Designing a nanobody against a DUF86 domain-containing protein

The target is a DUF86 domain-containing protein: MLESNKQLTYSGDEVIEVLKEIEIILVSLHKIGSYYGTKIQEYGEEKYRHEYERETTRFIDEWGVTHKLANIRKILSGKFDNTLDVDNMDDLEKAMEGLENWSKPINKLER

The starting nanobody, numbered sequentially along its chain: DVQLQASGGGSVQAGGSLRLSCVASQNVDSFKYTGWYRQVPGSQRERVALIDGAGIIYAGSVEGRFTISRDNAKNSIYLQMNNLKPEDSAVYYCRARNKDIYWGQGTQVTVSS

All structures and binding outcomes here are computed predictions, and none has been measured experimentally.

Is the candidate with methionine in place of Ile57 predicted to be the better binder?

Result: Yes, it is predicted to be far better. In the binder's CDR2 loop, Ile57 rests against the target's Arg73. Methionine keeps that contact and also reaches Ser77, so its longer, flexible side chain probably covers more of this helix. The candidate becomes the parent sequence.

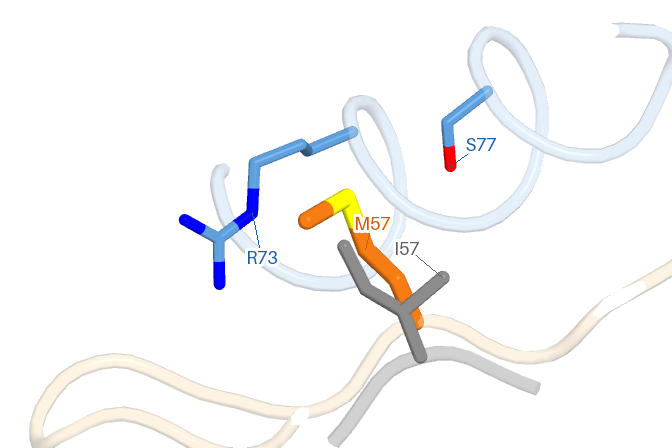
Methionine in place of Ile57 beside Arg73 and Ser77, with the old side chain gray, the new one orange and target residues blue. In every panel, a dashed line is a polar contact in that particular model; some don't hold up in repeat predictions, and the text doesn't count them.

Could serine in place of Gly55 boost affinity for the target?

Result: No, it is predicted to reduce binding. Gly55 in CDR2 only grazes the target's Arg73, while serine forms a hydrogen bond to it. However, the binder's Met57 loses the target's Ser77, and its Tyr37 loses a hydrogen bond to the target's Glu93. The loop may need glycine's small size or backbone freedom.

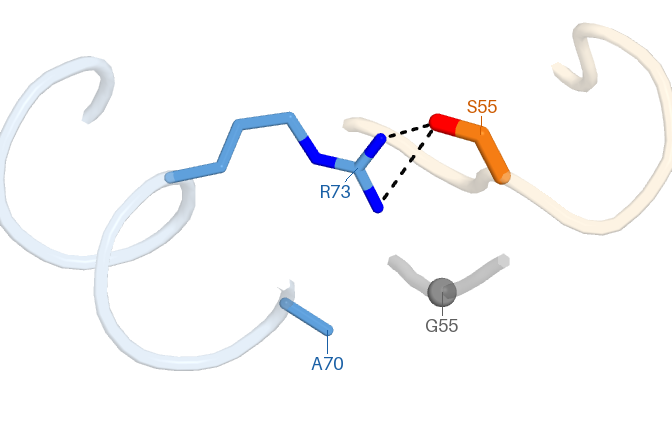
Serine in place of Gly55, with the target's Ala70 and Arg73.

Does lysine in place of Arg97 damage the interface?

Result: No, binding is predicted to hold. Arg97 in CDR3 forms salt bridges with the target's Glu93 and Glu97. Lysine keeps the bridge to Glu97 and lies against Met89 and Glu93, apparently an even trade. The parent sequence stays.

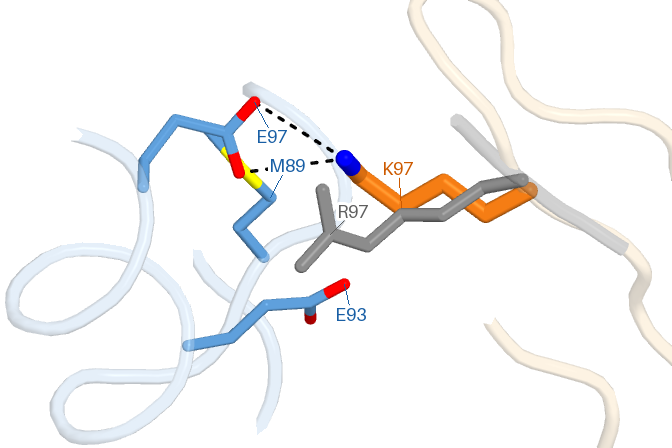
Lysine in place of Arg97, with the target's Met89, Glu93 and Glu97.

Is phenylalanine in place of Ile56 predicted to make a better binder?

Result: No, the prediction is worse. Ile56 in CDR2 brushes the target's Arg73 and Lys74, and the ring brushes only Arg73. Such faint contacts do not explain the drop.

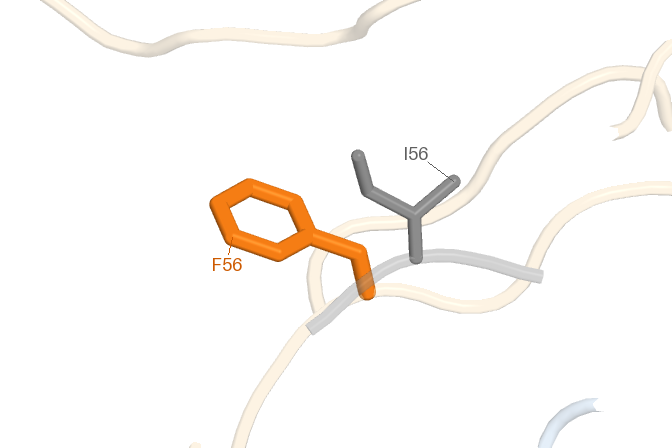
Phenylalanine in place of Ile56, with no target residue near enough to draw.

Could histidine in place of Asp52 strengthen binding?

Result: No, the model expects weaker binding. Asp52 in CDR2 forms a salt bridge with the target's Arg73, whereas histidine, usually uncharged, merely skims the target's Asn101. The binder's Met57 also loses both Arg73 and Ser77. Despite new contacts elsewhere, this suggests that the charge pair holds the loop against the helix.

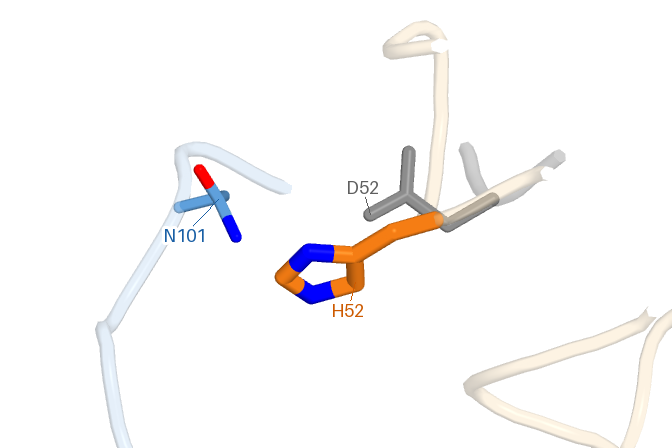
Histidine in place of Asp52 near the target's Asn101, with the old binder laid onto the new pose.

Do histidine in place of Tyr58 and tyrosine in place of Arg95 together harm the interface?

Result: Yes, predicted binding suffers greatly, and the model cannot place the binder with confidence. In the parent sequence, Tyr58 in CDR2 only grazes the target's Gly78. Arg95 in CDR3 forms a hydrogen bond to the backbone of the target's Asn88 and a salt bridge with Glu93. Losing the arginine is a plausible cause, but the two mutations are not separated here.

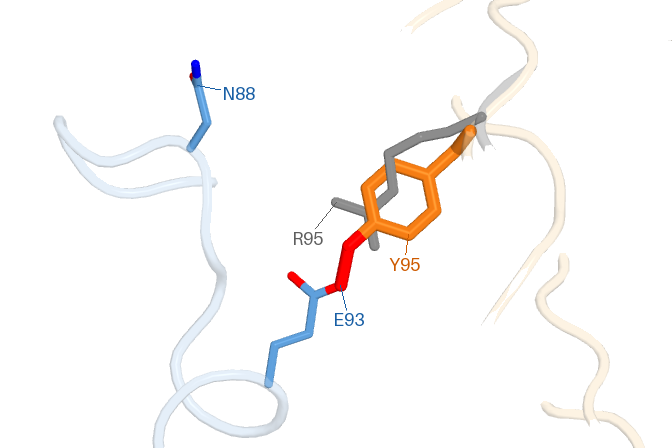
Tyrosine in place of Arg95, with the target's Asn88 and Glu93.

Is the candidate with leucine in place of Tyr58 predicted to bind better?

Result: Yes, it is predicted to be better. Leucine lightly touches the target's Lys74 as well as Gly78. The binder's Gly60 gains a backbone hydrogen bond with Gly78, while its Tyr37 loses the bond to Glu93. The smaller side chain may let the backbones settle together, though the same exchange of bonds brings no gain in the Lys97 candidate. Leu58 joins the parent sequence.

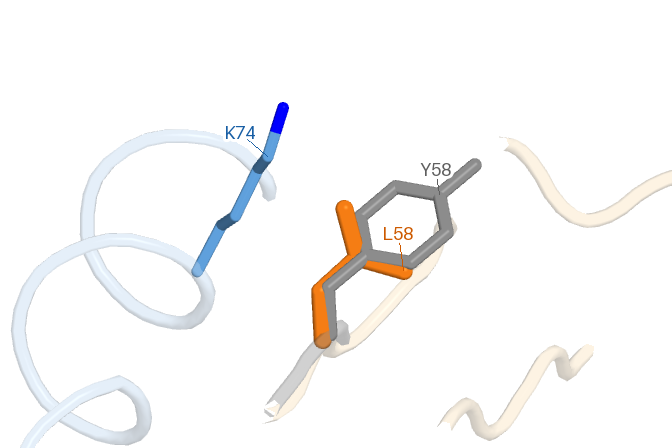
Leucine in place of Tyr58, with the target's Lys74.

Could glutamate in place of Asp100 raise affinity?

Result: No, predicted binding stays level. Neither acid makes a lasting target contact from this CDR3 position, so the extra length probably has nothing to act on. The mutation is left out.

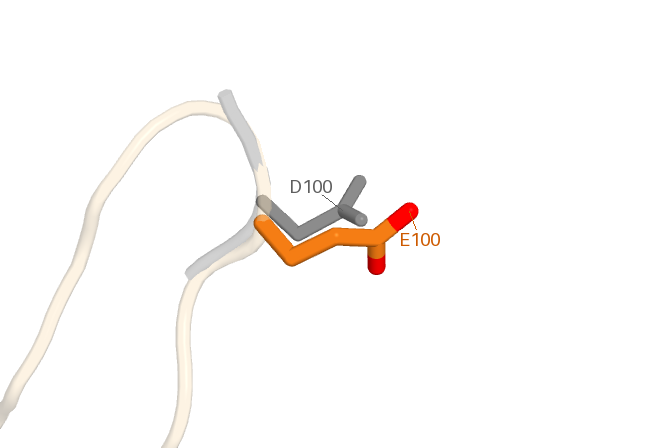
Glutamate in place of Asp100, with no target residue close enough to show.

Does serine in place of Gly55 damage the interface now that the parent sequence carries Leu58?

Result: Yes, binding is predicted to suffer badly. Glycine brushes the target's Ala70 and Arg73. Serine again bonds to Arg73, and the binder's Met57 again loses Ser77. A new hydrogen bond can apparently cost more than it earns if it disturbs neighbouring packing.

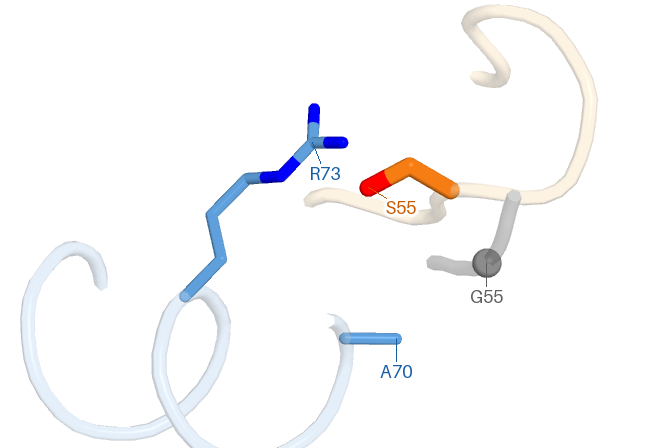
Serine in place of Gly55 in the Leu58 parent sequence, with the target's Ala70 and Arg73.

Is the candidate with valine in place of Ala54 and phenylalanine in place of Arg97 predicted to be the better binder?

Result: Yes, the prediction improves. Ala54 in CDR2 skims the target's Ala70 and Arg73, while valine sits against Thr66. Phenylalanine gives up arginine's salt bridges to lie on the target's Met89 and Glu97, where a ring suits the methionine's nonpolar side chain. The target's Glu93 instead pairs with the binder's Arg47 and regains its bond to Tyr37. Added packing may explain the gain, but neither mutation can be credited alone. Both enter the parent sequence.

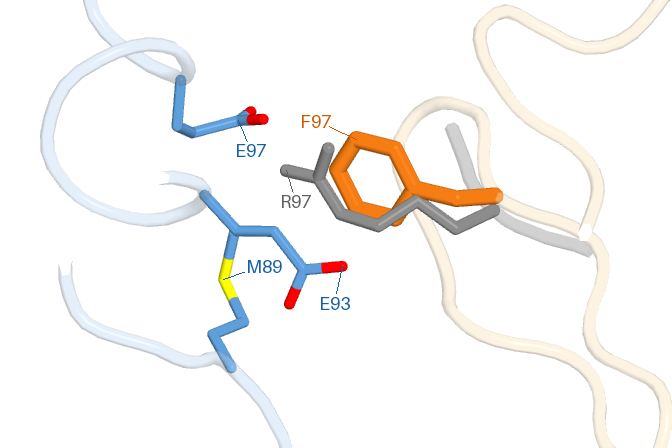
Phenylalanine in place of Arg97, with the target's Met89, Glu93 and Glu97.

Could tryptophan in place of Gly55, together with histidine in place of Arg95, boost affinity?

Result: No, predicted binding falls sharply, and no reliable arrangement of the complex emerges. Tryptophan adds bulk where glycine sits by the target's Ala70 and Arg73. Histidine lacks the reach and steady charge that arginine offers the target's Asn88 and Glu93. Either mutation could be responsible.

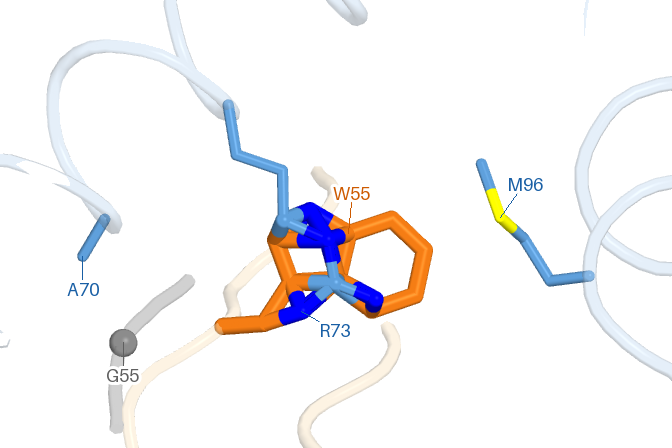
Tryptophan in place of Gly55, with the target's Ala70, Arg73 and Met96.

Does valine in place of Ile56 hurt the interface?

Result: No, binding is expected to hold. Ile56 now rests against the target's Lys74, and valine does the same, so the extra carbon seems dispensable. The parent sequence keeps isoleucine.

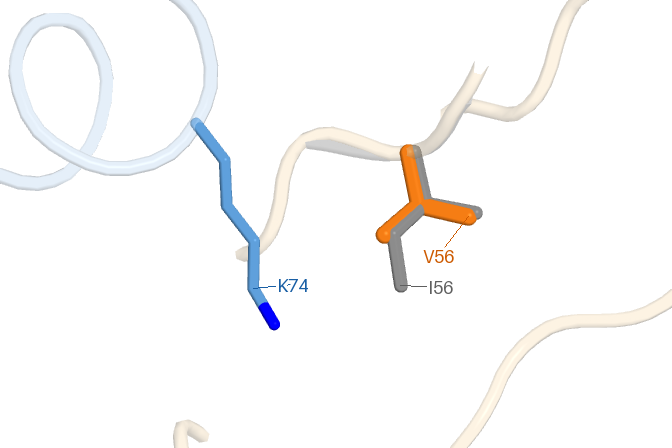
Valine in place of Ile56, with the target's Lys74.

Is aspartate in place of Asn98 predicted to give a better binder?

Result: No, the prediction is comparable. Neither residue steadily engages the target from this part of CDR3, which probably explains why the added charge matters little. The mutation is not kept.

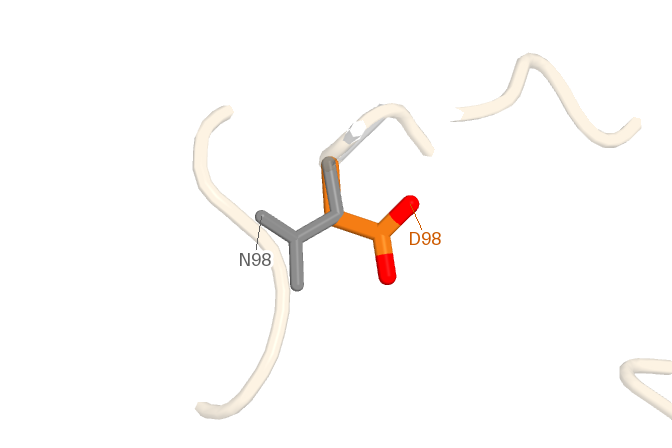
Aspartate in place of Asn98, with no target residue near enough to draw.

Could isoleucine in place of Val54 and histidine in place of Leu58 together tighten binding?

Result: No, they are predicted to weaken it greatly. Valine's packing on the target's Thr66 gives way to glancing contacts with Thr66, Ala70 and Arg73. Histidine, like leucine, only brushes the target's Lys74 and Gly78. The binder's Ile56 loses Lys74, and its Arg47 loses a hydrogen bond to the target's Asn82. CDR2 may sit less snugly, though the responsible mutation is unknown.

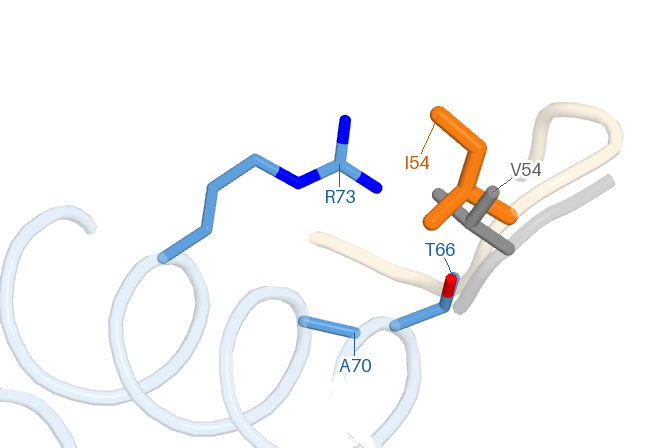
Isoleucine in place of Val54, with the target's Thr66, Ala70 and Arg73.

Does aspartate in place of Leu50 damage the interface?

Result: Yes, the predicted loss of binding is large. Leu50 in CDR2 lightly touches the target's Glu93, and aspartate puts a negative charge beside that acid. Repulsion probably unsettles the fit, since the binder's Met57 loses Ser77 and its Arg47 loses a hydrogen bond to Asn82.

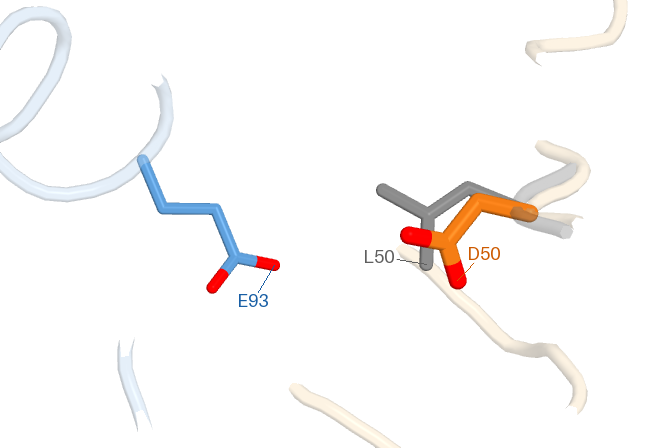
Aspartate in place of Leu50, with the target's Glu93.

Is the candidate with tyrosine in place of Ile56 predicted to bind better?

Result: No, it is predicted to be comparable. Tyrosine lies against the target's Lys74 as isoleucine does, though the binder's Glu63 loses its salt bridge to that lysine. A ring is tolerated here, unlike phenylalanine in an earlier parent sequence, so size alone is a poor guide. Isoleucine stays.

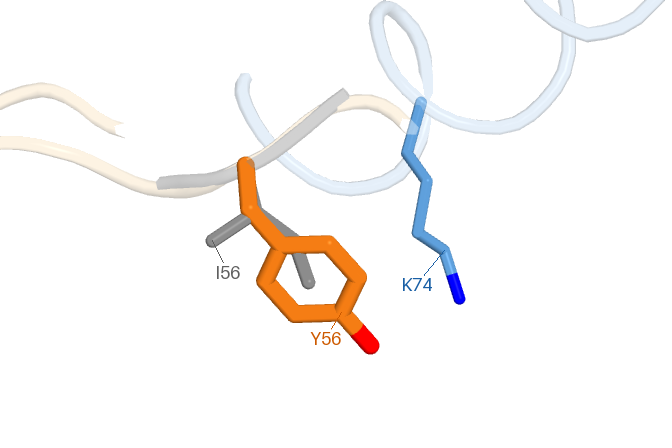
Tyrosine in place of Ile56, with the target's Lys74.

Could histidine in place of Lys32 improve affinity?

Result: No, binding is predicted to stay level. Lys32 in CDR1 skims the target's Met96, Glu97 and Asn101, and histidine skims only Asn101. These peripheral contacts probably contribute little, and the mutation is not adopted.

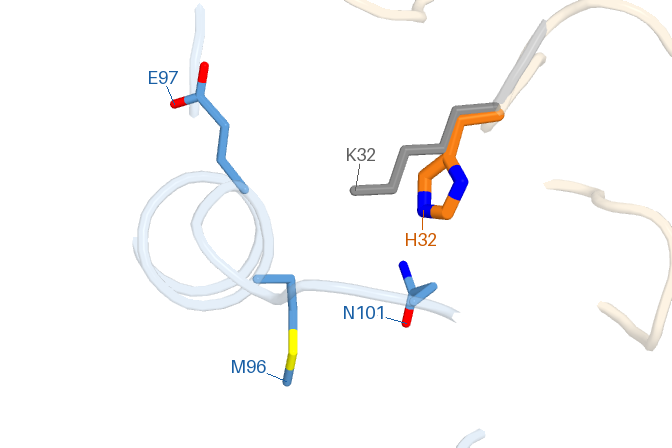
Histidine in place of Lys32, with the target's Met96, Glu97 and Asn101.

The best design carries Val54, Met57, Leu58 and Phe97. It is predicted to bind far better than the starting nanobody, with a confidently modelled interface.

Its sequence is: DVQLQASGGGSVQAGGSLRLSCVASQNVDSFKYTGWYRQVPGSQRERVALIDGVGIMLAGSVEGRFTISRDNAKNSIYLQMNNLKPEDSAVYYCRAFNKDIYWGQGTQVTVSS

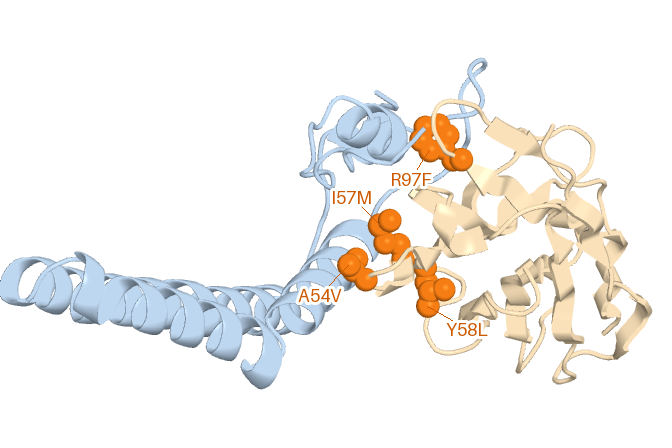
The final complex, with the target pale blue, the binder pale orange and the side chains that differ from the start as orange spheres.

Along the target helix running through Thr66 to Gly78, the predictions favor an acid at binder position 52 to pair with Arg73, and a long, flexible side chain at 57 to cover Arg73 and Ser77. They also favor glycine at 55 and leucine over tyrosine at 58. Valine at 54 and phenylalanine at 97, which meets the target's Met89 and Glu97, are favored as a pair.

Around the target's Glu93 and Asp90, the modelled interface relies on positive charge from the binder's Arg47 and Arg95. The framework residues Tyr37, Gln44, Arg45, Arg47 and Trp103 hold the target loop from Asn82 to Asp90 through packing and hydrogen bonds, although none of them is varied here.

The predictions argue against an acid at binder position 50, serine at 55 and histidine at 52. Replacing Arg95 or putting histidine at 58 also looks risky, though each is tested only alongside another mutation. The substitutions tried at 32, 98 and 100 leave predicted binding about level, and none at 56 improves it.